# Interface substitutions in a minibinder against a Clostridium DUF3343 protein

The target is a DUF3343 domain-containing protein from Clostridium.

Target sequence: MKAVVNEYLAIFTGHNKGGYLYKRILKKTSKVELVSAPCKISYGCSQAIRFKEEEMQIVLKEAKKLNITPKGVYKIIPKGRLENYEKVEWEIKNY

Starting binder, the initial template: SEELKKLRKLGKKIGKFVTDKEDLKFLFRVIYEQEEPELVMEMLKIQLHSVLVKKIPKYKEKGEELYKIKNVDEFEKKANEYIKLLQ

Predicted structure:
Amino acid sequence: MKAVVNEYLAIFTGHNKGGYLYKRILKKTSKVELVSAPCKISYGCSQAIRFKEEEMQIVLKEAKKLNITPKGVYKIIPKGRLENYEKVEWEIKNY
Amino acid sequence: SEELKKLRKLGKKIGKFVTDKEDLKFLFRVIYEQEEPELVMEMLKIQLHSVLVKKIPKYKEKGEELYKIKNVDEFEKKANEYIKLLQ
Repeated sequence: MKAVVNEYLAIFTGHNKGGYLYKRILKKTSKVELVSAPCKISYGCSQAIRFKEEEMQIVLKEAKKLNITPKGVYKIIPKGRLENYEKVEWEIKNY
Repeated sequence: SEELKKLRKLGKKIGKFVTDKEDLKFLFRVIYEQEEPELVMEMLKIQLHSVLVKKIPKYKEKGEELYKIKNVDEFEKKANEYIKLLQ
């Protein structure tokens, strides 16, 4: 089993924004995953998109194109068999 | 466009069955602000599938057929069939 390194969660409000964005991202890359938002950072029954650092700009740019602002982006921090989450500042690079 | 008009009308019909206020706000934002029919249709598929599953759980699997439809007129026909099930 490979270590979880440089993976992130993008969290969205509502129940269907994550799924909508996910399906649009899949047209550009298959290296993203639609998951349930962890209870520690959940805002109700919401979905999240899990992705590696390499997909960050694709995820953020597609979200901006669709006018879907993440409620937050969290870095996944492994802690033994558990996962912690660290909220990160994010920006879209234009180059 | 004529496709966009059909999808917006269809989106309003689907909206009548959406109970979550955040989902409804996003649905209407997409149908009135998005100018690409493909992007509007994708949102309608997701929202219609979601409301259908809530009422008729077996449609979690059967409703996946919506995502295979690429033609707007074909989608409109299938969507109206599903809307009858919600009524």

All structures and effects on binding described here come from computational prediction, not from laboratory measurement.

## Ser50→Thr + Tyr67→Ala

In the predictions, Ser50→Thr + Tyr67→Ala appears to be roughly neutral for binding. In binder helix 3, Ser50 only grazes target Asn16, whereas Thr50 hydrogen-bonds to it. In helix 4, replacing the Tyr67 ring with a methyl group removes packing against target Lys23. The gain and loss may cancel, or both may be minor. The template is unchanged.

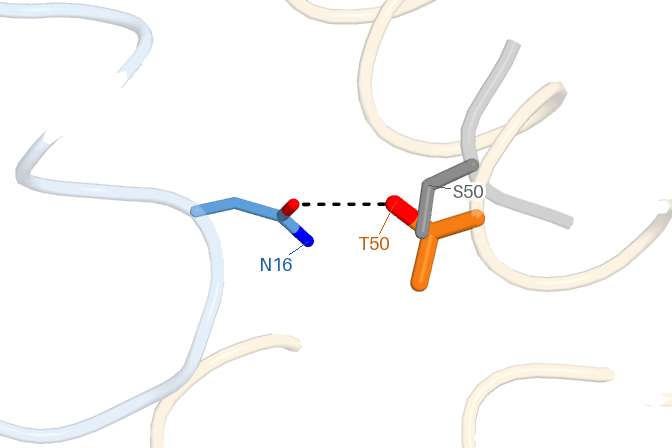
Ser50→Thr beside target Asn16, with the old side chain in gray, the new one in orange and the target in blue. Only one of the repeated predictions is pictured each time, with dashes for its possible hydrogen bonds; the text counts only contacts that most of the models share.

## Asp20→Ala + Glu42→Lys

One would expect the Asp20→Ala + Glu42→Lys variant to bind far more weakly than the template. In the template, loop residue Asp20 hydrogen-bonds to and rests against target His15, while Glu42 in helix 3 lies against target Tyr20. The variant has no reliable bound model and is set aside. Alanine cannot supply that side-chain hydrogen bond, and lysine may be repelled by target Lys23, Arg24 and Lys27.

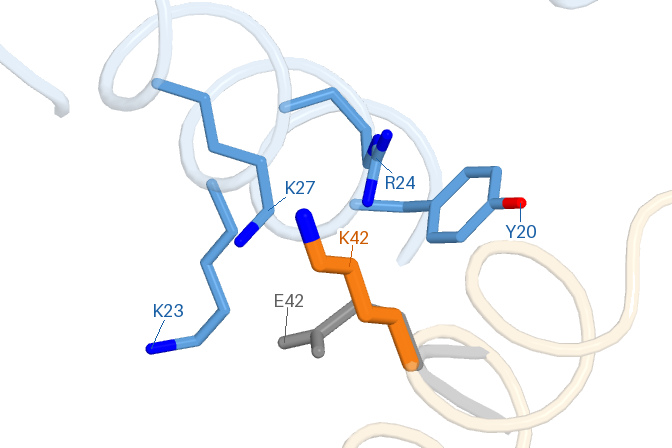
Glu42→Lys superimposed on the template pose, with target Tyr20, Lys23, Arg24 and Lys27.

## Glu42→Lys + Ile46→Gln

As a variant of the template, Glu42→Lys + Ile46→Gln is predicted to be a much weaker binder. Ile46, one turn beyond Glu42 on helix 3, normally packs against target Asn16, Tyr20 and Lys23. Glutamine makes this hydrophobic contact polar, but the accompanying charge reversal could equally explain the result. The new contacts cannot be assigned with confidence, and neither substitution is kept.

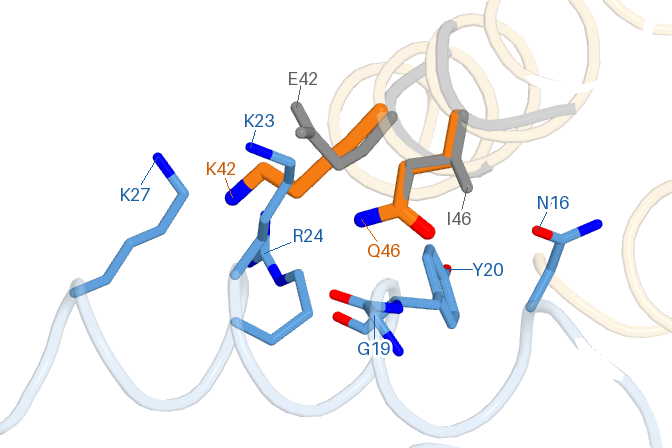
Ile46→Gln + Glu42→Lys overlaid on the template pose, near target Asn16, Tyr20, Lys23 and Lys27.

## Arg29→Tyr + Glu38→Lys

Under Arg29→Tyr + Glu38→Lys, computed binding is severely impaired. Arg29 in binder helix 2 packs against target Asn67 and hydrogen-bonds to its backbone, and Glu38 in helix 3 forms a salt bridge with target Lys27. Tyrosine probably cannot mimic the flexible arginine donor, and lysine would face a like charge. No dependable complex emerges to distinguish these explanations, and the template stands.

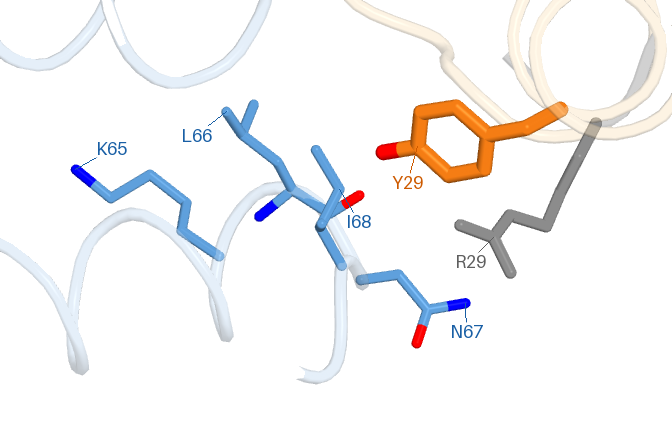
Arg29→Tyr placed on the template pose, beside target Lys65, Leu66, Asn67 and Ile68.

## Gln34→Glu + Met43→Ile

Benchmarked against the template, the Gln34→Glu + Met43→Ile variant ranks higher for predicted binding. Binder loop residue Gln34 brushes target Leu66, whereas Glu34 has no persistent partner. In helix 3, Ile43 keeps the methionine's contact with target Tyr20 and adds target Asn16, which binder Asp23 and Phe26 now also pack against.

Binder Asp23 switches from a side-chain to a backbone hydrogen bond with that asparagine, Asp20 loses its hydrogen bond to target His15, and Ile46 leaves target Lys23. The branched isoleucine may seat the helices more snugly, although its effect is not isolated. This variant becomes the template.

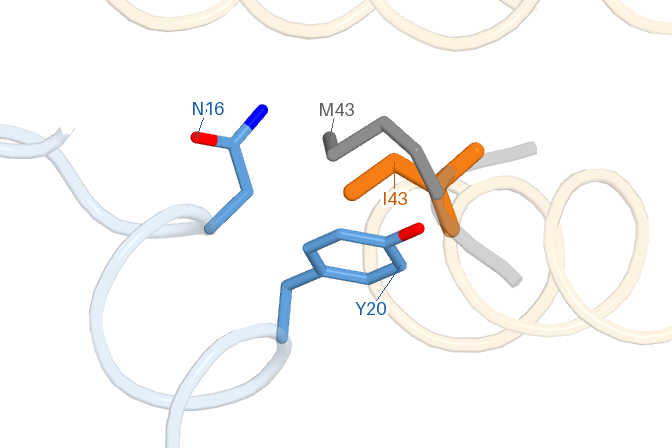
Met43→Ile with target Asn16 and Tyr20.

## Glu36→Asp + His49→Tyr

As modelled, Glu36→Asp + His49→Tyr appears to compromise binding. Binder loop residue Glu36 has no lasting target contact, and the shorter Asp36 only skims target Lys27. Position 49 in helix 3 engages the target steadily with neither side chain. The contacts do not explain the decline, and the template is retained.

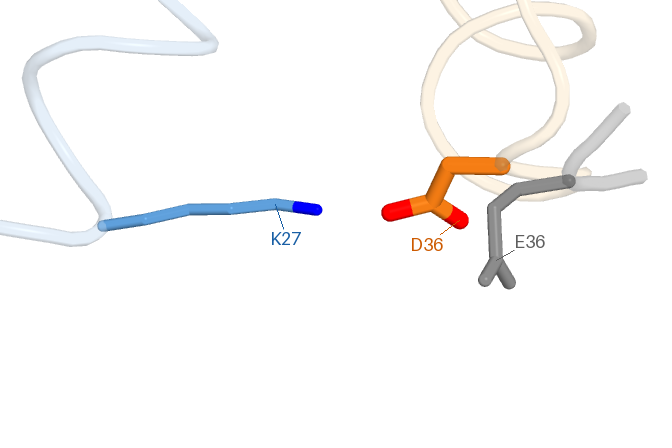
Glu36→Asp near target Lys27.

## Val30→Arg + Glu42→Phe

The Val30→Arg + Glu42→Phe variant would be expected to bind much less tightly than the template. Val30 in binder helix 2 sits against target Tyr20, and Glu42 against target Tyr20 and Lys23. Arginine may crowd the tyrosine, phenylalanine adds further bulk, and both make the binder more positive opposite a basic helix. The variant cannot be docked convincingly and is dropped.

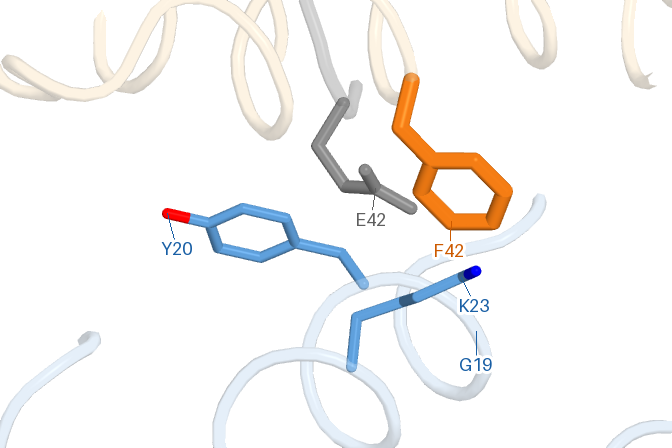
Glu42→Phe with target Gly19, Tyr20 and Lys23.

## Glu22→Asn + Phe26→Tyr

Relative to the template, Glu22→Asn + Phe26→Tyr is computed to be a far weaker binder. In binder helix 2, Glu22 hydrogen-bonds to target Thr13 and pairs with target Lys17, while Phe26 nestles among target Asn16, Lys17, Tyr20 and Ile68. Asparagine lacks the charge for a salt bridge, and the tyrosine hydroxyl may fit poorly in so enclosed a site. The bound geometry is uncertain, and neither substitution is carried forward.

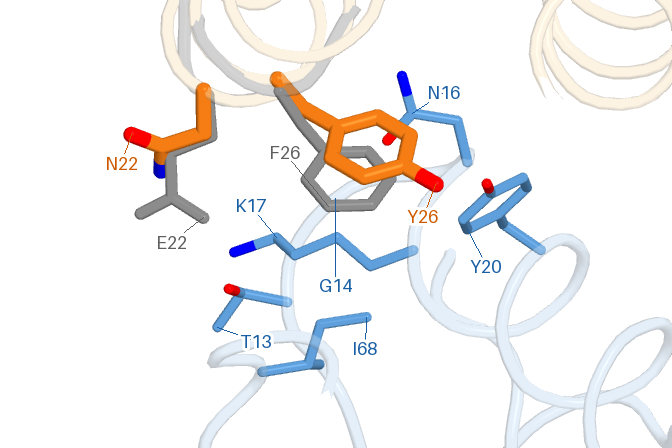
Phe26→Tyr + Glu22→Asn superimposed on the template pose, with target Thr13, Asn16, Lys17, Tyr20 and Ile68.

## Arg29→Val + Ile46→Met

With Arg29→Val + Ile46→Met, predicted binding is greatly impaired. Template Arg29 hydrogen-bonds to the backbone of target Leu66 and Asn67, which a valine side chain cannot do. Methionine preserves the hydrophobicity of Ile46 but not the branched shape that meets target Asn16 and Tyr20. With no trustworthy pose, either change could be responsible. The template stays.

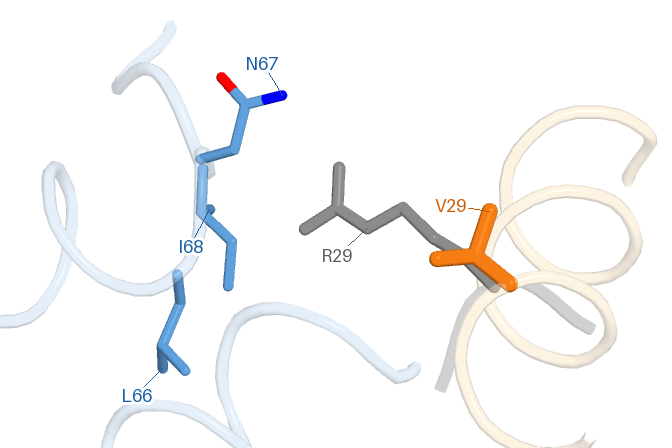
Arg29→Val overlaid on the template pose, beside target Leu66, Asn67 and Ile68.

## Glu36→Asp + Leu39→Asn

Compared with the template, the Glu36→Asp + Leu39→Asn variant ranks far higher for predicted binding. In binder helix 3, Asn39 retains the leucine's packing against target Arg24 and adds a hydrogen bond to target Lys27. Binder Glu34 gains a salt bridge with target Arg24, and Glu22 gains packing against target Thr13. Meanwhile, binder Glu38 loses its salt bridge to target Lys27, and Glu42 leaves target Tyr20.

A small amide plausibly suits this charged patch better than leucine does. Binder position 36 has no stable contact before or after, although an indirect contribution remains possible. Both substitutions enter the template.

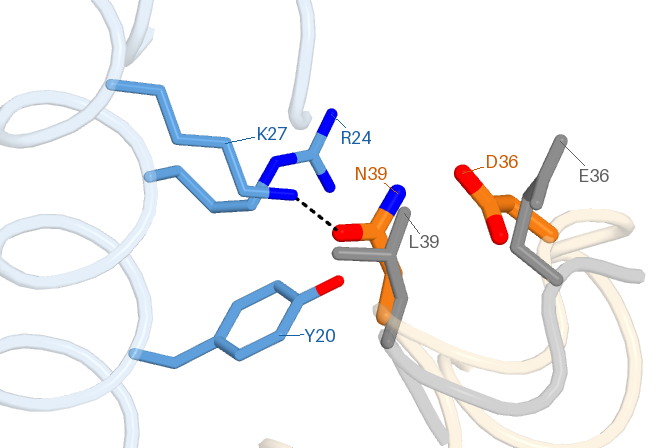
Leu39→Asn + Glu36→Asp with target Tyr20, Arg24 and Lys27.

## Asp23→Glu + Asn39→Ala

According to the predictions, Asp23→Glu + Asn39→Ala appears to weaken binding. In binder helix 2, Glu23 reproduces the aspartate's contacts with target His15 and Asn16. Ala39 loses the hydrogen bond to target Lys27 and scarcely reaches target Tyr20 and Arg24. Binder Asp20 also releases target His15, and Glu22 loses its packing against target Thr13 and its salt bridge with target Lys17, perhaps because the longer Glu23 displaces its neighbours. The variant is not adopted.

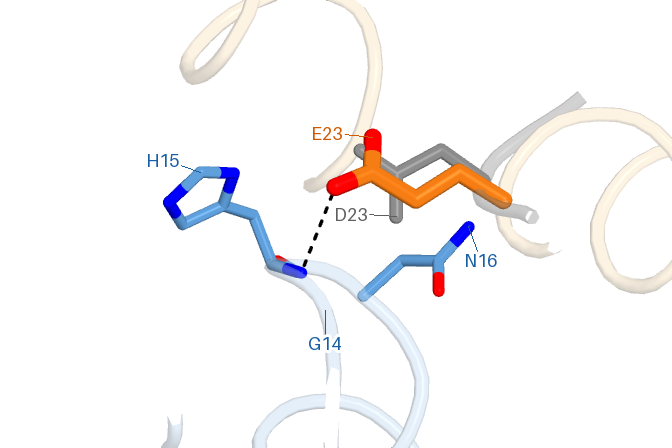
Asp23→Glu beside target Gly14, His15 and Asn16.

## Ile46→Thr + Gln47→Ile

One would expect Ile46→Thr + Gln47→Ile to bind far more weakly than the template. On binder helix 3, Ile46 packs against target Asn16 and Tyr20, and Gln47 hydrogen-bonds to the same asparagine. Reversing this nonpolar and polar pattern shrinks the packing surface and removes the amide, probably leaving the asparagine poorly accommodated. No credible bound arrangement is obtained, and the template is kept.

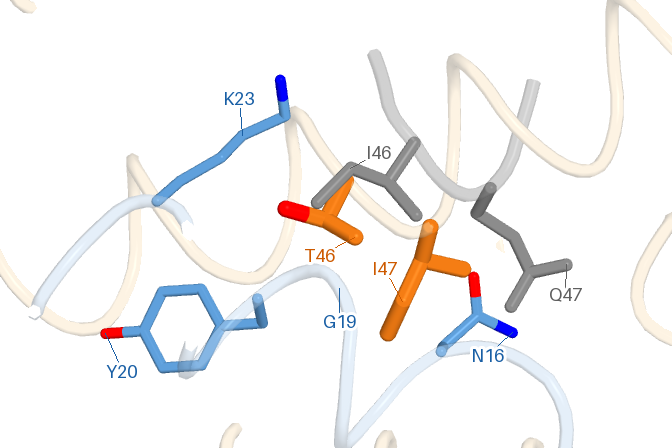
Ile46→Thr + Gln47→Ile with target Asn16, Gly19, Tyr20 and Lys23.

## Glu42→Arg + Ile46→His

As a variant of the template, Glu42→Arg + Ile46→His is modelled as a much poorer binder. Where Glu42 packs against target Lys23, Arg42 brings a like charge close to it. His46 contacts target His15 and Asn16 but abandons target Tyr20. The binder shifts, its Glu22 moving from target Thr13 toward target Asn67, Ile68 and Thr69. Repulsion and lost hydrophobic packing may both contribute, and neither substitution is retained.

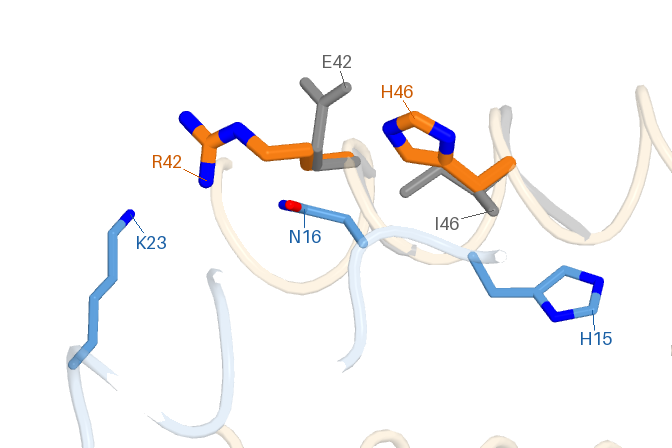
Ile46→His + Glu42→Arg near target His15, Asn16 and Lys23, with the template superimposed on the variant pose.

## Ser50→Arg + Tyr67→Lys

Under Ser50→Arg + Tyr67→Lys, modelled binding is strongly impaired. Binder Ser50 and Tyr67 make only glancing contact with target His15 and Lys23, respectively, and neither replacement finds a steady partner. The binder nevertheless moves: Glu22 exchanges target Thr13 for Thr69, and Asp23 pairs with target Lys17. Local contacts explain little, although added positive charge may be unfavorable near this basic surface. The template is unchanged.

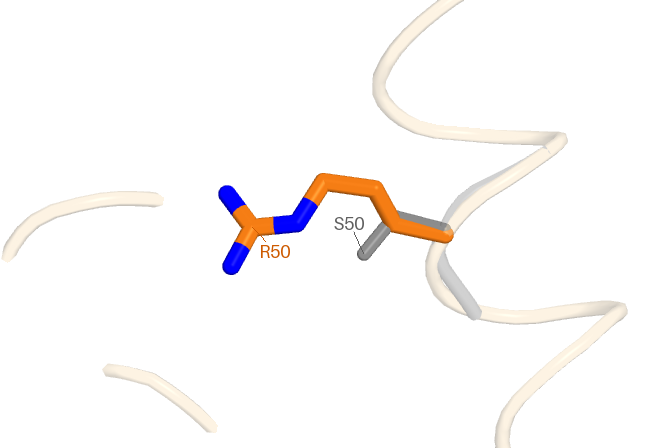
Ser50→Arg, with the template overlaid on the variant pose and no target residue near enough to draw.

## Glu22→Gln + Ile46→Leu

Set against the template, the Glu22→Gln + Ile46→Leu variant ranks far lower for computed binding. Neutral Gln22 gives up the hydrogen bond to target Thr13 and the salt bridge with target Lys17, which it now merely grazes. Leu46 keeps target Tyr20 but trades target Asn16 for Gly19, and binder Glu42 loses target Lys23. Charge at position 22, branching at position 46, or both seem to matter. The variant is discarded.

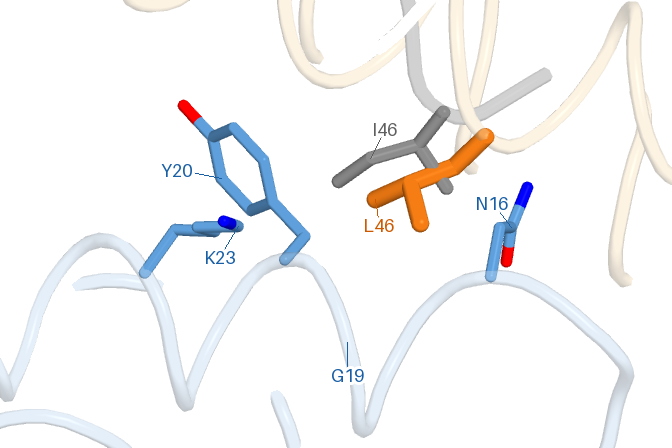
Ile46→Leu with target Asn16, Gly19, Tyr20 and Lys23.

## Thr19→Ile + Asn39→Leu

In the calculations, Thr19→Ile + Asn39→Leu appears to compromise binding. Binder loop position 19 has no consistent target contact with either residue. Restoring Leu39 keeps the packing against target Arg24 but removes the hydrogen bond to target Lys27. This supports a role for the amide, although Ile19 could act indirectly. The template keeps Thr19 and Asn39.

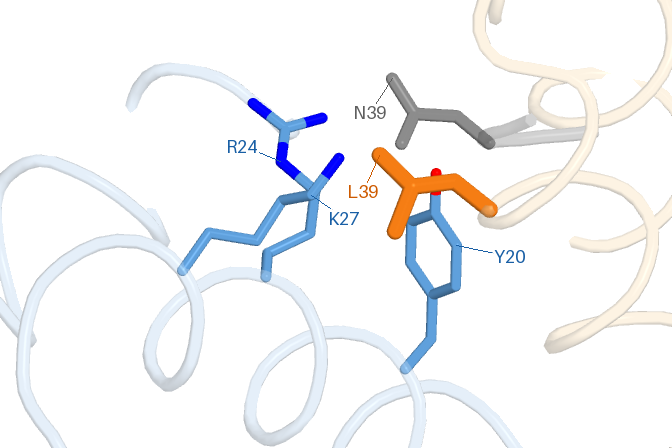
Asn39→Leu beside target Tyr20, Arg24 and Lys27.

## Asp20→Glu + Asn39→Leu

The Asp20→Glu + Asn39→Leu variant is expected to bind far less tightly than the template. Leucine again lacks the amide that engages target Lys27, while glutamate lengthens the binder residue resting on target His15. The steeper decline than with Thr19→Ile + Asn39→Leu suggests that length matters at position 20, but the complex is too uncertain to show how. The template stands.

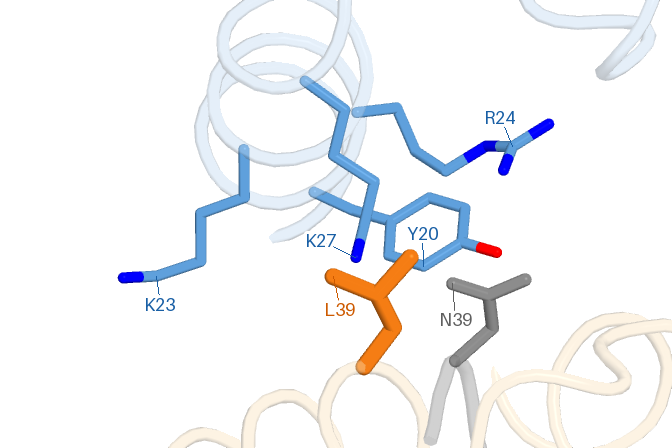
Asn39→Leu with target Tyr20, Lys23, Arg24 and Lys27.

## Phe26→Asp + Ile43→Phe

Relative to the template, Phe26→Asp + Ile43→Phe is predicted to be a weaker binder. Both original residues pack against target Asn16 and Tyr20, with Phe26 also reaching target Lys17 and Ile68. The variant docks differently, with Asp26 hydrogen-bonding to target Thr69 and Phe43 lying against target Asn67. Removing one ring and inserting another elsewhere probably disrupts the hydrophobic surface that fits the original site. Neither substitution is kept.

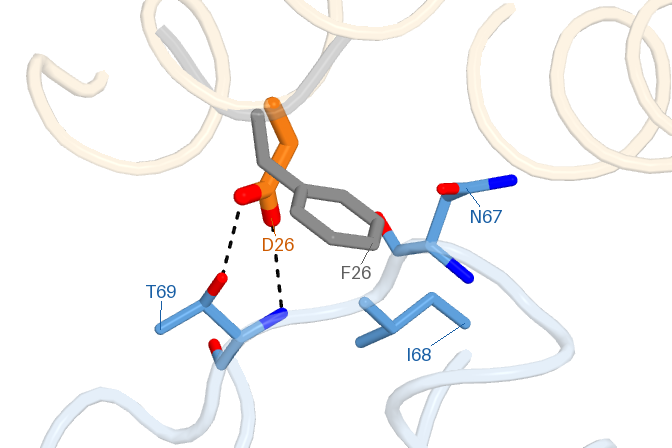
Phe26→Asp near target Asn67, Ile68 and Thr69, with the template placed on the variant pose.

## Final design and target preferences

The best design overall carries Gln34→Glu + Glu36→Asp + Leu39→Asn + Met43→Ile. It ranks far above the starting binder for predicted binding, and its interface is modelled with confidence.

Final sequence: SEELKKLRKLGKKIGKFVTDKEDLKFLFRVIYEEEDPENVMEILKIQLHSVLVKKIPKYKEKGEELYKIKNVDEFEKKANEYIKLLQ

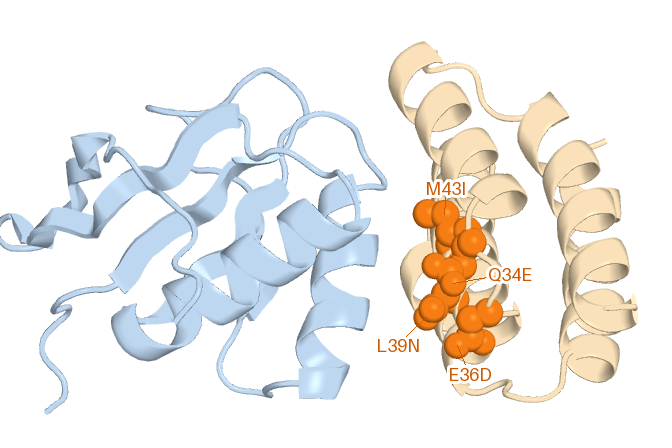
The final complex, with the target in pale blue, the binder in pale orange and side chains that differ from the start as orange spheres.

Because substitutions come in pairs, preferences at single positions are inferred. The predictions favor a hydrophobic centre of binder Phe26, Val30, Ile43 and Ile46 around target Tyr20 and Asn16. On one flank, they favor binder Asp20 and Asp23 at target His15, Glu22 at target Thr13 and Lys17, and the Gln47 amide at target Asn16. Binder Arg29 supplies a long hydrogen-bond donor to the backbone of target Leu66 and Asn67. Opposite target Lys23, Arg24 and Lys27, the favored side chains are acidic or polar, namely binder Glu34, Asn39 and Glu42.

The predictions disfavor added positive charge, neutralizing the contacting acids, and nonpolar residues at binder position 39. They also argue against reshaping Phe26 or Ile46, since even variants with conservative replacements there are expected to bind much more weakly.